Substitutions in a minibinder against universal stress protein UspA

The target is the universal stress protein UspA from Actinomycetes: MSEENRIVVGVDGSAPSLAALDWALGQAELTGATVEAVTAWEYPAFYSWEGGAISPREFESAASQTVEDAVDRAVDRRSSPPPVRTKVTQGDSAQVLLDTARDAELLVVGSRGHGGFVGALIGSVSHRCTHHSRCPVVIVHAARDTE

The starting design is a 70-residue minibinder: KYRLEIGRYDKETGEIYEPEEAEVEDIEEAEEYIEEFIEENGDDPSFKAILYNEENEPVLYVVYDPEEEQ

Modelled complex:
């Protein structure tokens, strides 16, 4: 087949995003697709970090570590993992995901990101992806108990 | 404007068993329907929802795994 089968998954280190990554890997094993694990980061213009300033490179490095650790753990649990690429991009999370998934087979996201409150099925990033994605969106919802 | 199918699904085959169908106006209404389905069927081990546009093309999937993580 001349077309690349690509599944794009958003990873921010939250439990729903890790469930989404695991689902995407399982799907790629079944279809022969490549998984692209994507993390977006921003350097907040208004942030003052108590105890000191954090440079843009430190934000980028933290994002890289988050996605690499997530992929390493998810791949280690599999006997025959699919090919996985990681991508770390500065930008708005929804826009980065939409841009990356433009020609992808699927865009996979967790139901909520960091800090989401229980009671909402779909977070704002996932909702924007659903409204604007050219490919089907898969929202992976993982139940969890009260913390 | 959208057609929603929801029900238990077999993770090995991907088929939805005896799907419930609904017509919803937008994605937010679909979300509300899915949340109510989860509350009413909270004992089910898993479910899948598929949202189709007017051209009968799937545009959204929601996969629910009730497995507890502690």
């Amino acid at each position: 087949m001349s077309e690349e089968n690509r599944i794009v998954v958003g990873v921010d280190g939250s439990a729903p995003s890790l469930a989404a990554l695991d689902w995407a890997l399982g799907q790629a094993e079944l279809t022969g697709a490549t998984v692209e694990a994507v993390t977006a980061w921003e350097y907040p213009a208004f942030y003052s970090w108590e105890g000191g300033a954090i440079s843009p490179r430190e934000f980028e490095s933290a994002a890289s570590q988050t996605v690499e650790d997530a992929v390493d753990r998810a791949v280690d649990r599999r006997s025959s993992p699919p090919p996985v690429r990681t991508k770390v991009t500065q930008g708005d999370s929804a826009q980065v995901l939409l841009d990356t998934a433009r020609d992808a087979e699927l865009l996979v996201v967790g139901s909520r990101g960091h800090g989401g409150f229980v009671g909402a099925l779909i977070g704002s990033v996932s909702h924007r992806c659903t409204h604007h994605s050219r490919c089907p969106v898969v929202i992976v919802h993982a139940a969890r108990d009260t913390e | 404007k959208y057609r929603l199918e929801i029900g238990r699904y077999d993770k090995e085959t991907g088929e939805i068993y005896e799907p419930e169908e609904a017509e919803v106006e937008d994605i937010e209404e679909a979300e509300e329907y899915i949340e109510e389905f989860i509350e009413e069927n909270g004992d089910d081990p898993s479910f899948k929802a598929i949202l189709y546009n007017e051209e009968n093309e799937p545009v959204l999937y929601v996969v629910y795994d009730p497995e507890e993580e502690q």

The site combines a target strand, from Val137 through His141, with a neighboring surface that includes loop residues Leu121 and Ile122 and helical residues Trp23, His127, Thr130 and His131. The binder's fifth strand pairs with the target strand through the backbones of Val59, Tyr61 and Val63, while its first helix lies against the neighboring surface.

All structures and binding effects here are computed, not measured. Each mutant is made from, and compared with, the parent sequence, meaning the best design so far.

Problem: Does Ile27Gln + Val63Thr weaken or strengthen the binder's grip?

Solution: It greatly weakens the predicted grip, and no reliable pose emerges. In the parent sequence, Ile27 rests against target Thr130 and His131, and Val63 against target Trp23. Both replacements add polarity where nonpolar packing may be needed, though their effects cannot be separated.

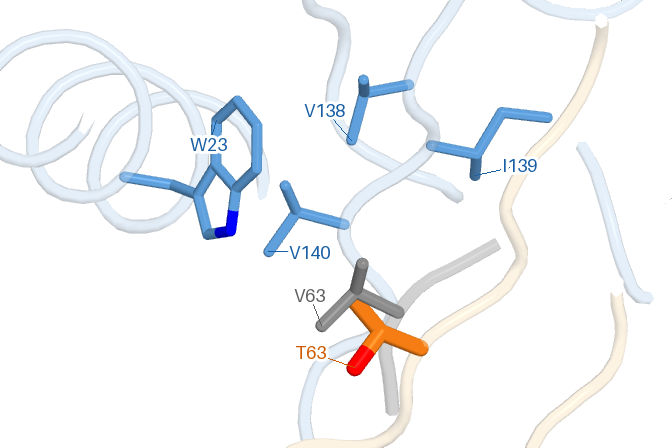
Val63Thr is shown near target Trp23 and Val140, with the old side chain gray, the new one orange and target residues blue. Only one of the repeated predictions is pictured each time, with dashes for its possible hydrogen bonds; a bond that most other predictions lack is treated as absent in the text.

Problem: Does Glu28Asp + Glu68Asn make a better or a worse binder?

Solution: A better one, by prediction, and both substitutions are kept. Helix residue Glu28 hydrogen-bonds to target His127, whereas the shorter Asp only grazes His127 and His131. Loop position 68, previously without steady contact, brushes target Ala19 and Asp22. These faint contacts do not explain the gain.

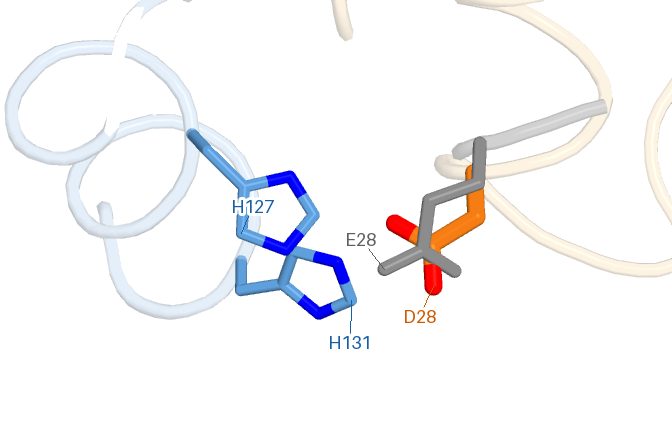
Glu28Asp is shown beside target His127 and His131.

Problem: Can Glu31Asp + Val63Ala be regarded as beneficial?

Solution: No, it is predicted to be highly detrimental, leaving no dependable pose. Helix residue Glu31 reaches target Ile122 and hydrogen-bonds to His127, while binder Val63 meets target Trp23 and Val140. Shortening both side chains plausibly puts these partners out of reach.

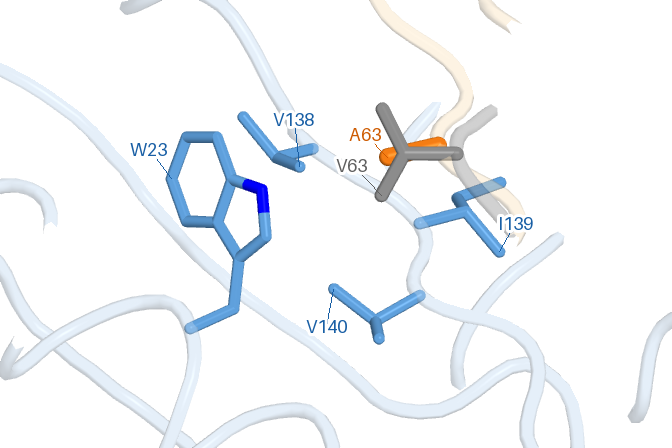
Val63Ala is shown with target Trp23, Val138, Ile139 and Val140.

Problem: How would Leu60Phe + Val63Ala change the interaction?

Solution: It would be expected to weaken it severely, and the binder cannot be placed with confidence. Strand residue Leu60 nestles among target Thr130, Val137 and Ile139. A rigid ring may crowd that space, while Ala63 again offers less surface for packing.

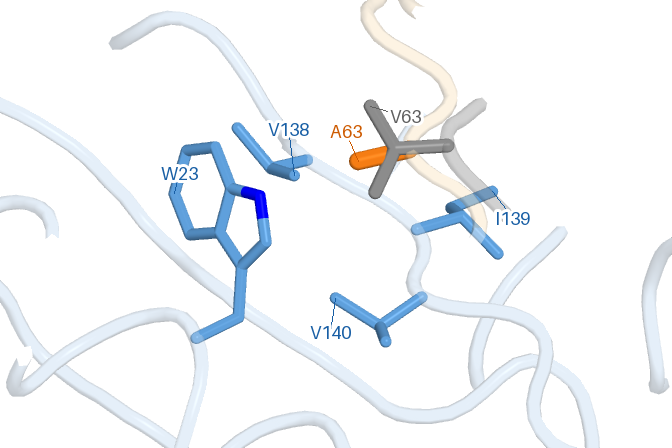
Val63Ala appears near target Trp23 and Val138 through Val140.

Problem: Does Glu35Arg + Val62Leu loosen or tighten the grip?

Solution: It loosens the modeled grip. On the helix, Arg35 only skims target Leu121, against which Glu35 rests. On the strand, the larger Leu62 gains packing with target Leu121 and Ile139, but neighboring Val63 loses target Val140. Binder Glu31 also gains contacts, evidently without offsetting the cost.

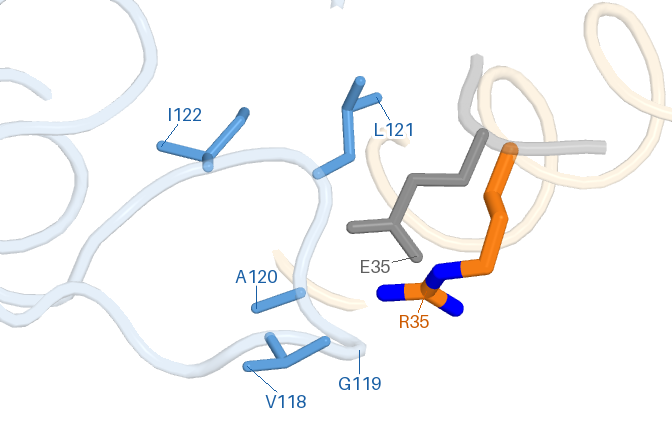
Glu35Arg is shown beside target Val118 through Ile122.

Problem: Is the binder better or worse with Ile34Tyr + Gln70Asp?

Solution: Worse, as modeled. Helix residue Ile34 leans on target Leu121, while the bulkier Tyr merely brushes Ile139 and His141. The binder's last residue loses a backbone hydrogen bond with target Arg77, and its Val63 loses target Val140. Any of these losses could contribute.

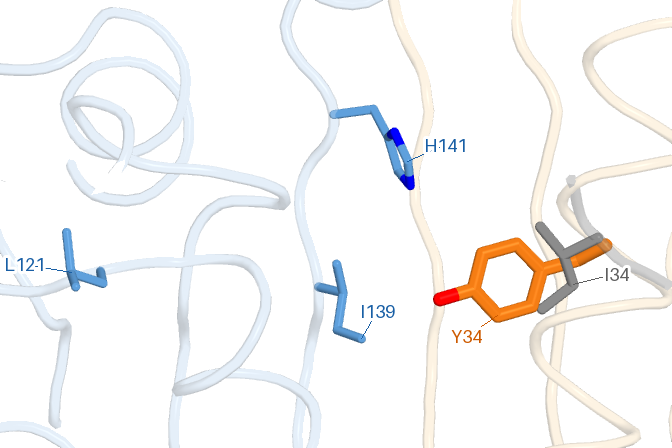
Ile34Tyr is shown with target Leu121, Ile139 and His141.

Problem: Does Glu31Leu + Phe47Tyr benefit engagement of the target?

Solution: Yes, predicted binding improves, and both substitutions join the parent sequence. Leu31 gives up the hydrogen bond to target His127 but stays against Ile122, a nonpolar neighbor that may suit it better than it suits a carboxylate. Binder Val62 now settles against target Ile139. Position 47, on the fourth strand, loses a faint contact with target His141, and its share in the result is unknown.

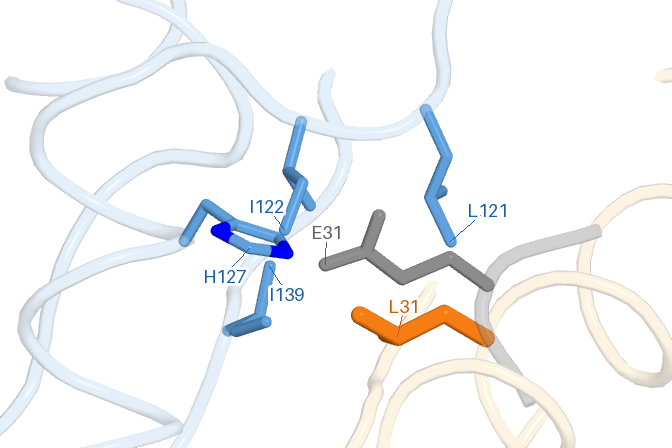
Glu31Leu is shown among target Leu121, Ile122, His127 and Ile139.

Problem: What would Leu31Ile + Val62Thr do to the interaction?

Solution: It would weaken it, according to the prediction. Ile31 retains target Ile122 and adds His127, but the more polar Thr62 hardly reaches target Ile139. The pose shifts, and binder Ile34 leaves target Leu121. Lost nonpolar packing is a plausible cause.

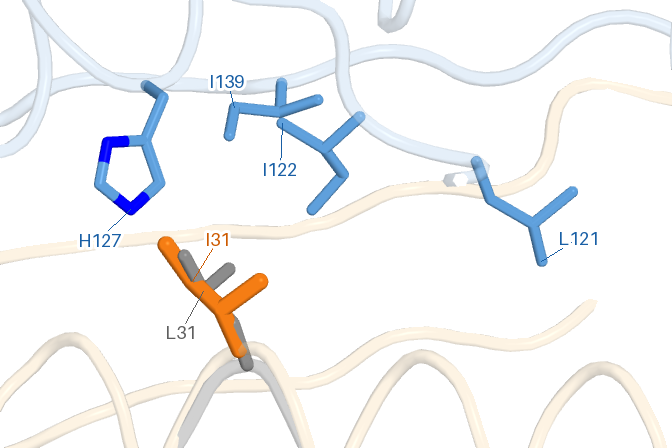
Leu31Ile is shown with target Leu121, Ile122, His127 and Ile139.

Problem: Does Leu31His + Asp65Glu weaken or strengthen the grip?

Solution: It weakens the computed grip. His31 adds a hydrogen bond to target Thr130, and strand residue Glu65 pairs its backbone with target His141. However, the binder shifts, parting its Ile34 from target Leu121 and its Leu60 from target Ile139. The new bonds apparently do not repay that packing.

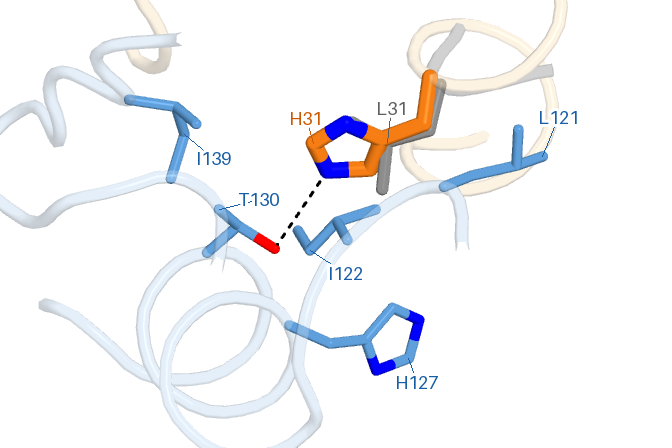
Leu31His is shown near target Ile122, His127 and Thr130.

Problem: Does Ile27Thr + Leu60Lys give a better or a worse binder?

Solution: A far worse one in the prediction, with no trustworthy pose. Binder Ile27 and Leu60 both lie against target Thr130, and Leu60 also meets target Val137 and Ile139. Thr is smaller and more polar than Ile, and burying a lysine charge here is probably costly.

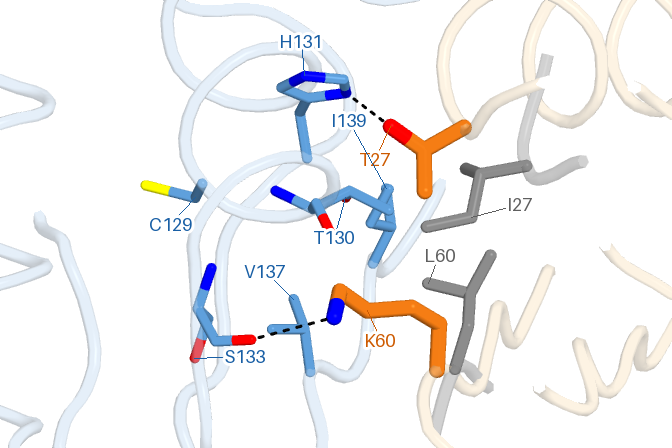
Leu60Lys and Ile27Thr are shown with target Thr130, His131, Val137 and Ile139.

Problem: Can Leu60Ile + Asn68Thr be considered beneficial?

Solution: No, predicted binding is about the same, and the parent sequence stays. Ile60 holds target Thr130 but loses Val137 and Ile139, suggesting some latitude for an aliphatic side chain of equal size. Neither residue at binder position 68 makes steady contact.

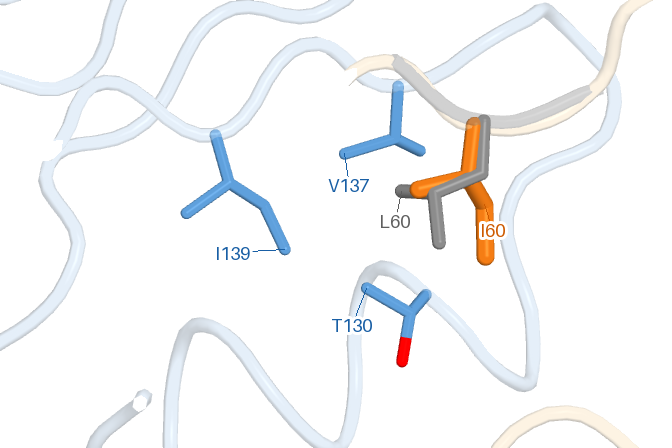
Leu60Ile is shown beside target Thr130, Val137 and Ile139.

Problem: How would Asp28His + Glu69Lys alter the interaction?

Solution: The modeled interaction would become much weaker. In the current parent sequence, Asp28 hydrogen-bonds to both target His127 and His131, whereas His28 engages only His127. Binder Ile34 and Glu35 both lose target Leu121, so the ring may unsettle the helix's fit. Loop residue Lys69 only grazes target Ala143, though its reversed charge could also matter.

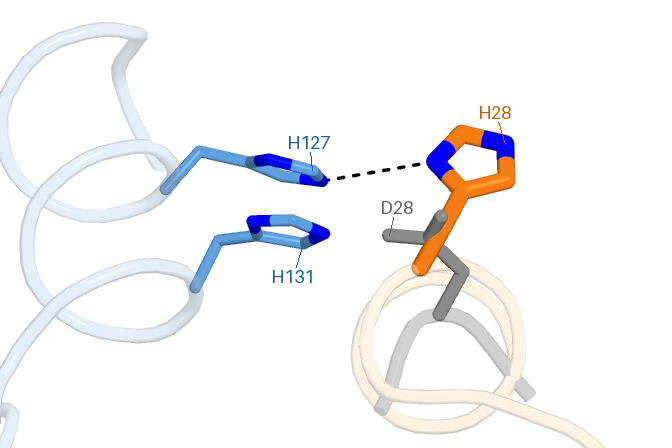
Asp28His is shown beside target His127 and His131.

Problem: Does Leu31Ile + Tyr61Ile loosen or tighten the grip?

Solution: Neither: the predicted grip is essentially unchanged, and the mutant is not kept. Ile61 preserves the backbone bonds to target Val137 and Ile139 and the packing against Val138, so a ring seems dispensable here. Ile31 touches target Ile122 more lightly than Leu does.

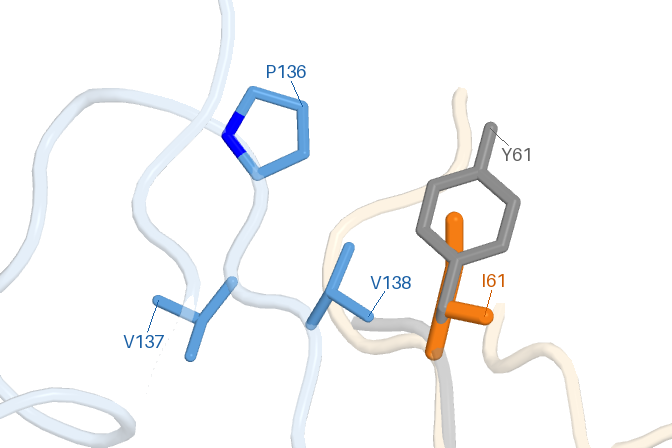
Tyr61Ile is shown with target Pro136, Val137 and Val138.

Problem: Is the binder better or worse with Leu31Arg + Asp65Asn?

Solution: Far worse, as computed. It adopts a different pose, with Arg31 leaving target Ile122 for the target's Trp23, Gln27 and Leu30. Position 65 moves from near target His141 to near Ser133 and Arg134. The long, positive arginine may fit poorly in the original site.

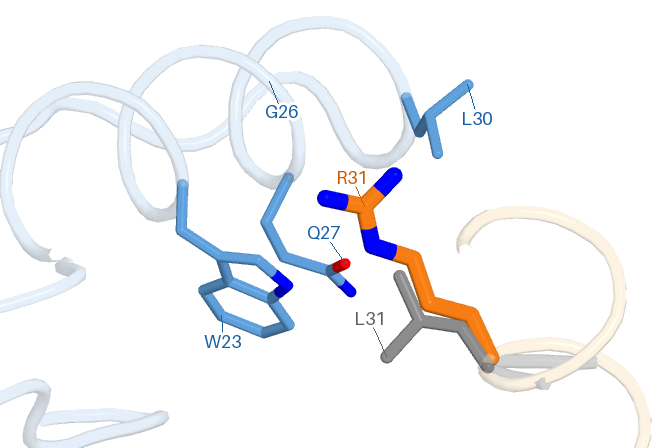
Leu31Arg is shown near target Trp23, Gln27 and Leu30, with the old binder laid onto the new pose.

Problem: Does Glu35Tyr + Val63Gln benefit engagement of the target?

Solution: No, it is predicted to be detrimental. Tyr35 spreads over target Leu121, Ile122 and His141, but the pose shifts and binder Ile34 loses Leu121. Gln63 keeps its backbone bonds while trading target Val140 for Trp23. A flexible, polar side chain may suit this strand position less than valine does.

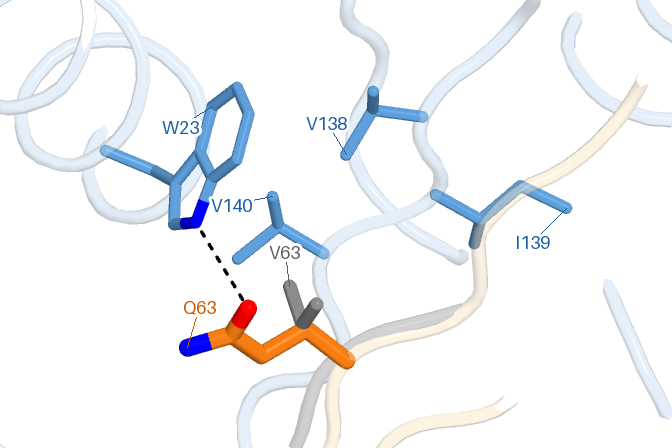
Val63Gln is shown with target Trp23, Val138, Ile139 and Val140.

Problem: What would Val59Leu + Tyr61Trp do to the interaction?

Solution: It would be expected to weaken it. Both strand positions keep their backbone bonds, and Trp61 adds target Trp23 to its packing against Val138. The contacts do not account for the decline.

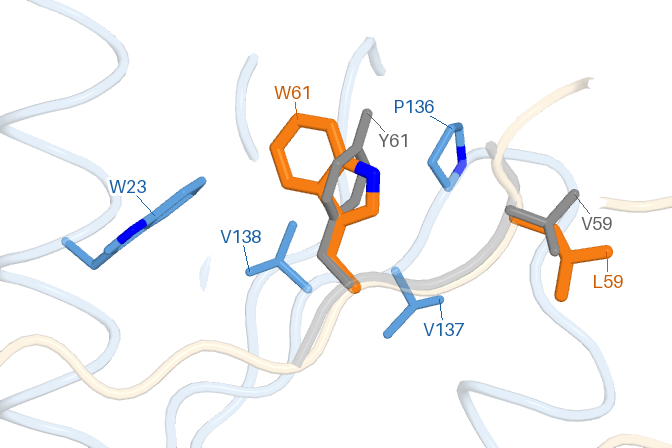
Tyr61Trp and Val59Leu are shown near target Trp23 and Pro136 through Val138.

Problem: Does Ala22Gly + Leu60Tyr weaken or strengthen the grip?

Solution: It sharply weakens the predicted grip. Tyr60 meets target Thr130 and Ile139 but loses Val137. The pose shifts, separating binder Ile34 from target Leu121 and binder Val62 from target Ile139, which again suggests that a ring fits poorly. Gly22 has no steady target contact, but could loosen the binder's third strand.

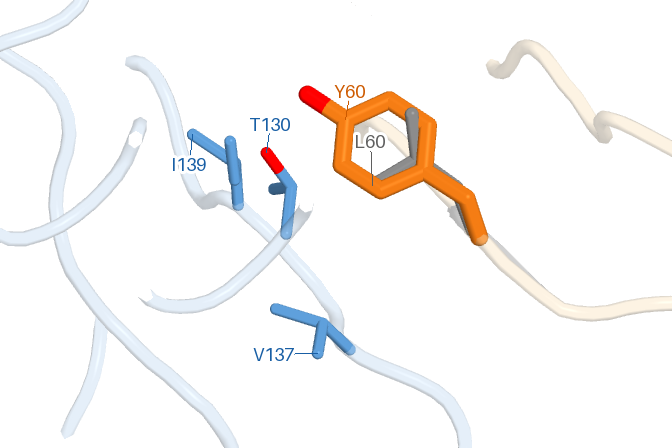
Leu60Tyr is shown beside target Thr130, Val137 and Ile139.

Problem: Does Asp43Arg + Asp65Ile make a better or a worse binder?

Solution: A far better one, by prediction, and both substitutions are kept. Where Asp65 only brushes target His141, Ile65 forms backbone hydrogen bonds with His141 and Ala143. Isoleucine favors strand geometry, which may help extend the pairing. Loop residue Arg43 makes no steady contact, but an indirect role is possible. Binder Leu31 takes over target Leu121 from binder Ile34 and Glu35, while Tyr61 gains target Pro136 and Gln70 gains target Ala142.

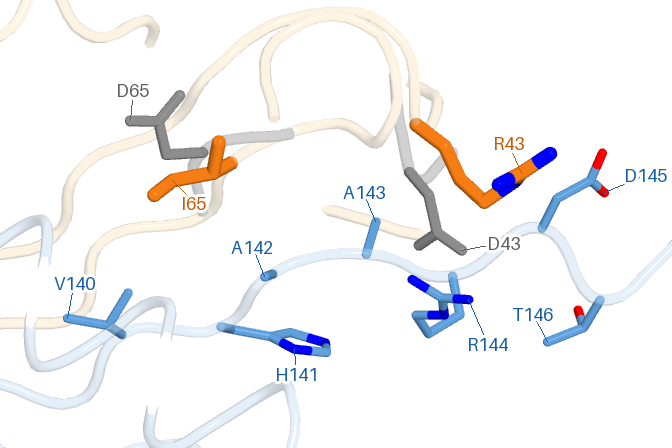
Asp65Ile and Asp43Arg are shown with target Val140 through Thr146.

The best design overall carries Glu28Asp + Glu31Leu + Asp43Arg + Phe47Tyr + Asp65Ile + Glu68Asn. Its interface is modeled with confidence, and its predicted binding is far better than the starting design's.

Its sequence is: KYRLEIGRYDKETGEIYEPEEAEVEDIDEALEYIEEFIEENGRDPSYKAILYNEENEPVLYVVYIPENEQ

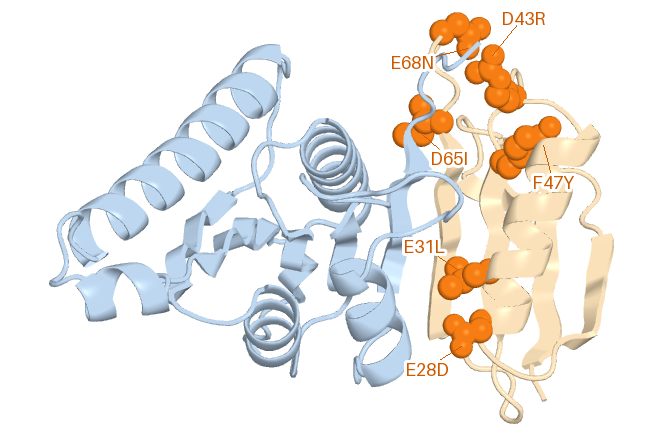
The final complex is shown with the target pale blue, the binder pale orange and side chains that differ from the start as orange spheres.

The predictions favor a binder whose strand, at positions 59 to 65, pairs with target Val137 through Ala143. They favor a medium aliphatic residue at 60, Tyr or Ile at 61, and nonpolar, beta-branched residues elsewhere: Val at 59, 62 and 63, and Ile at 65. On the binder's helix, they favor Ile27 against target Thr130 and His131, a short acidic residue at 28 for target His127 and His131, and Leu31 against target Leu121 and Ile122.

Because every mutant carries two substitutions, these preferences remain inferences. With that caution, the predictions argue against rings or a positive charge at binder position 60, polar residues at 27, smaller or polar residues at 63, histidine at 28, and histidine or arginine at 31.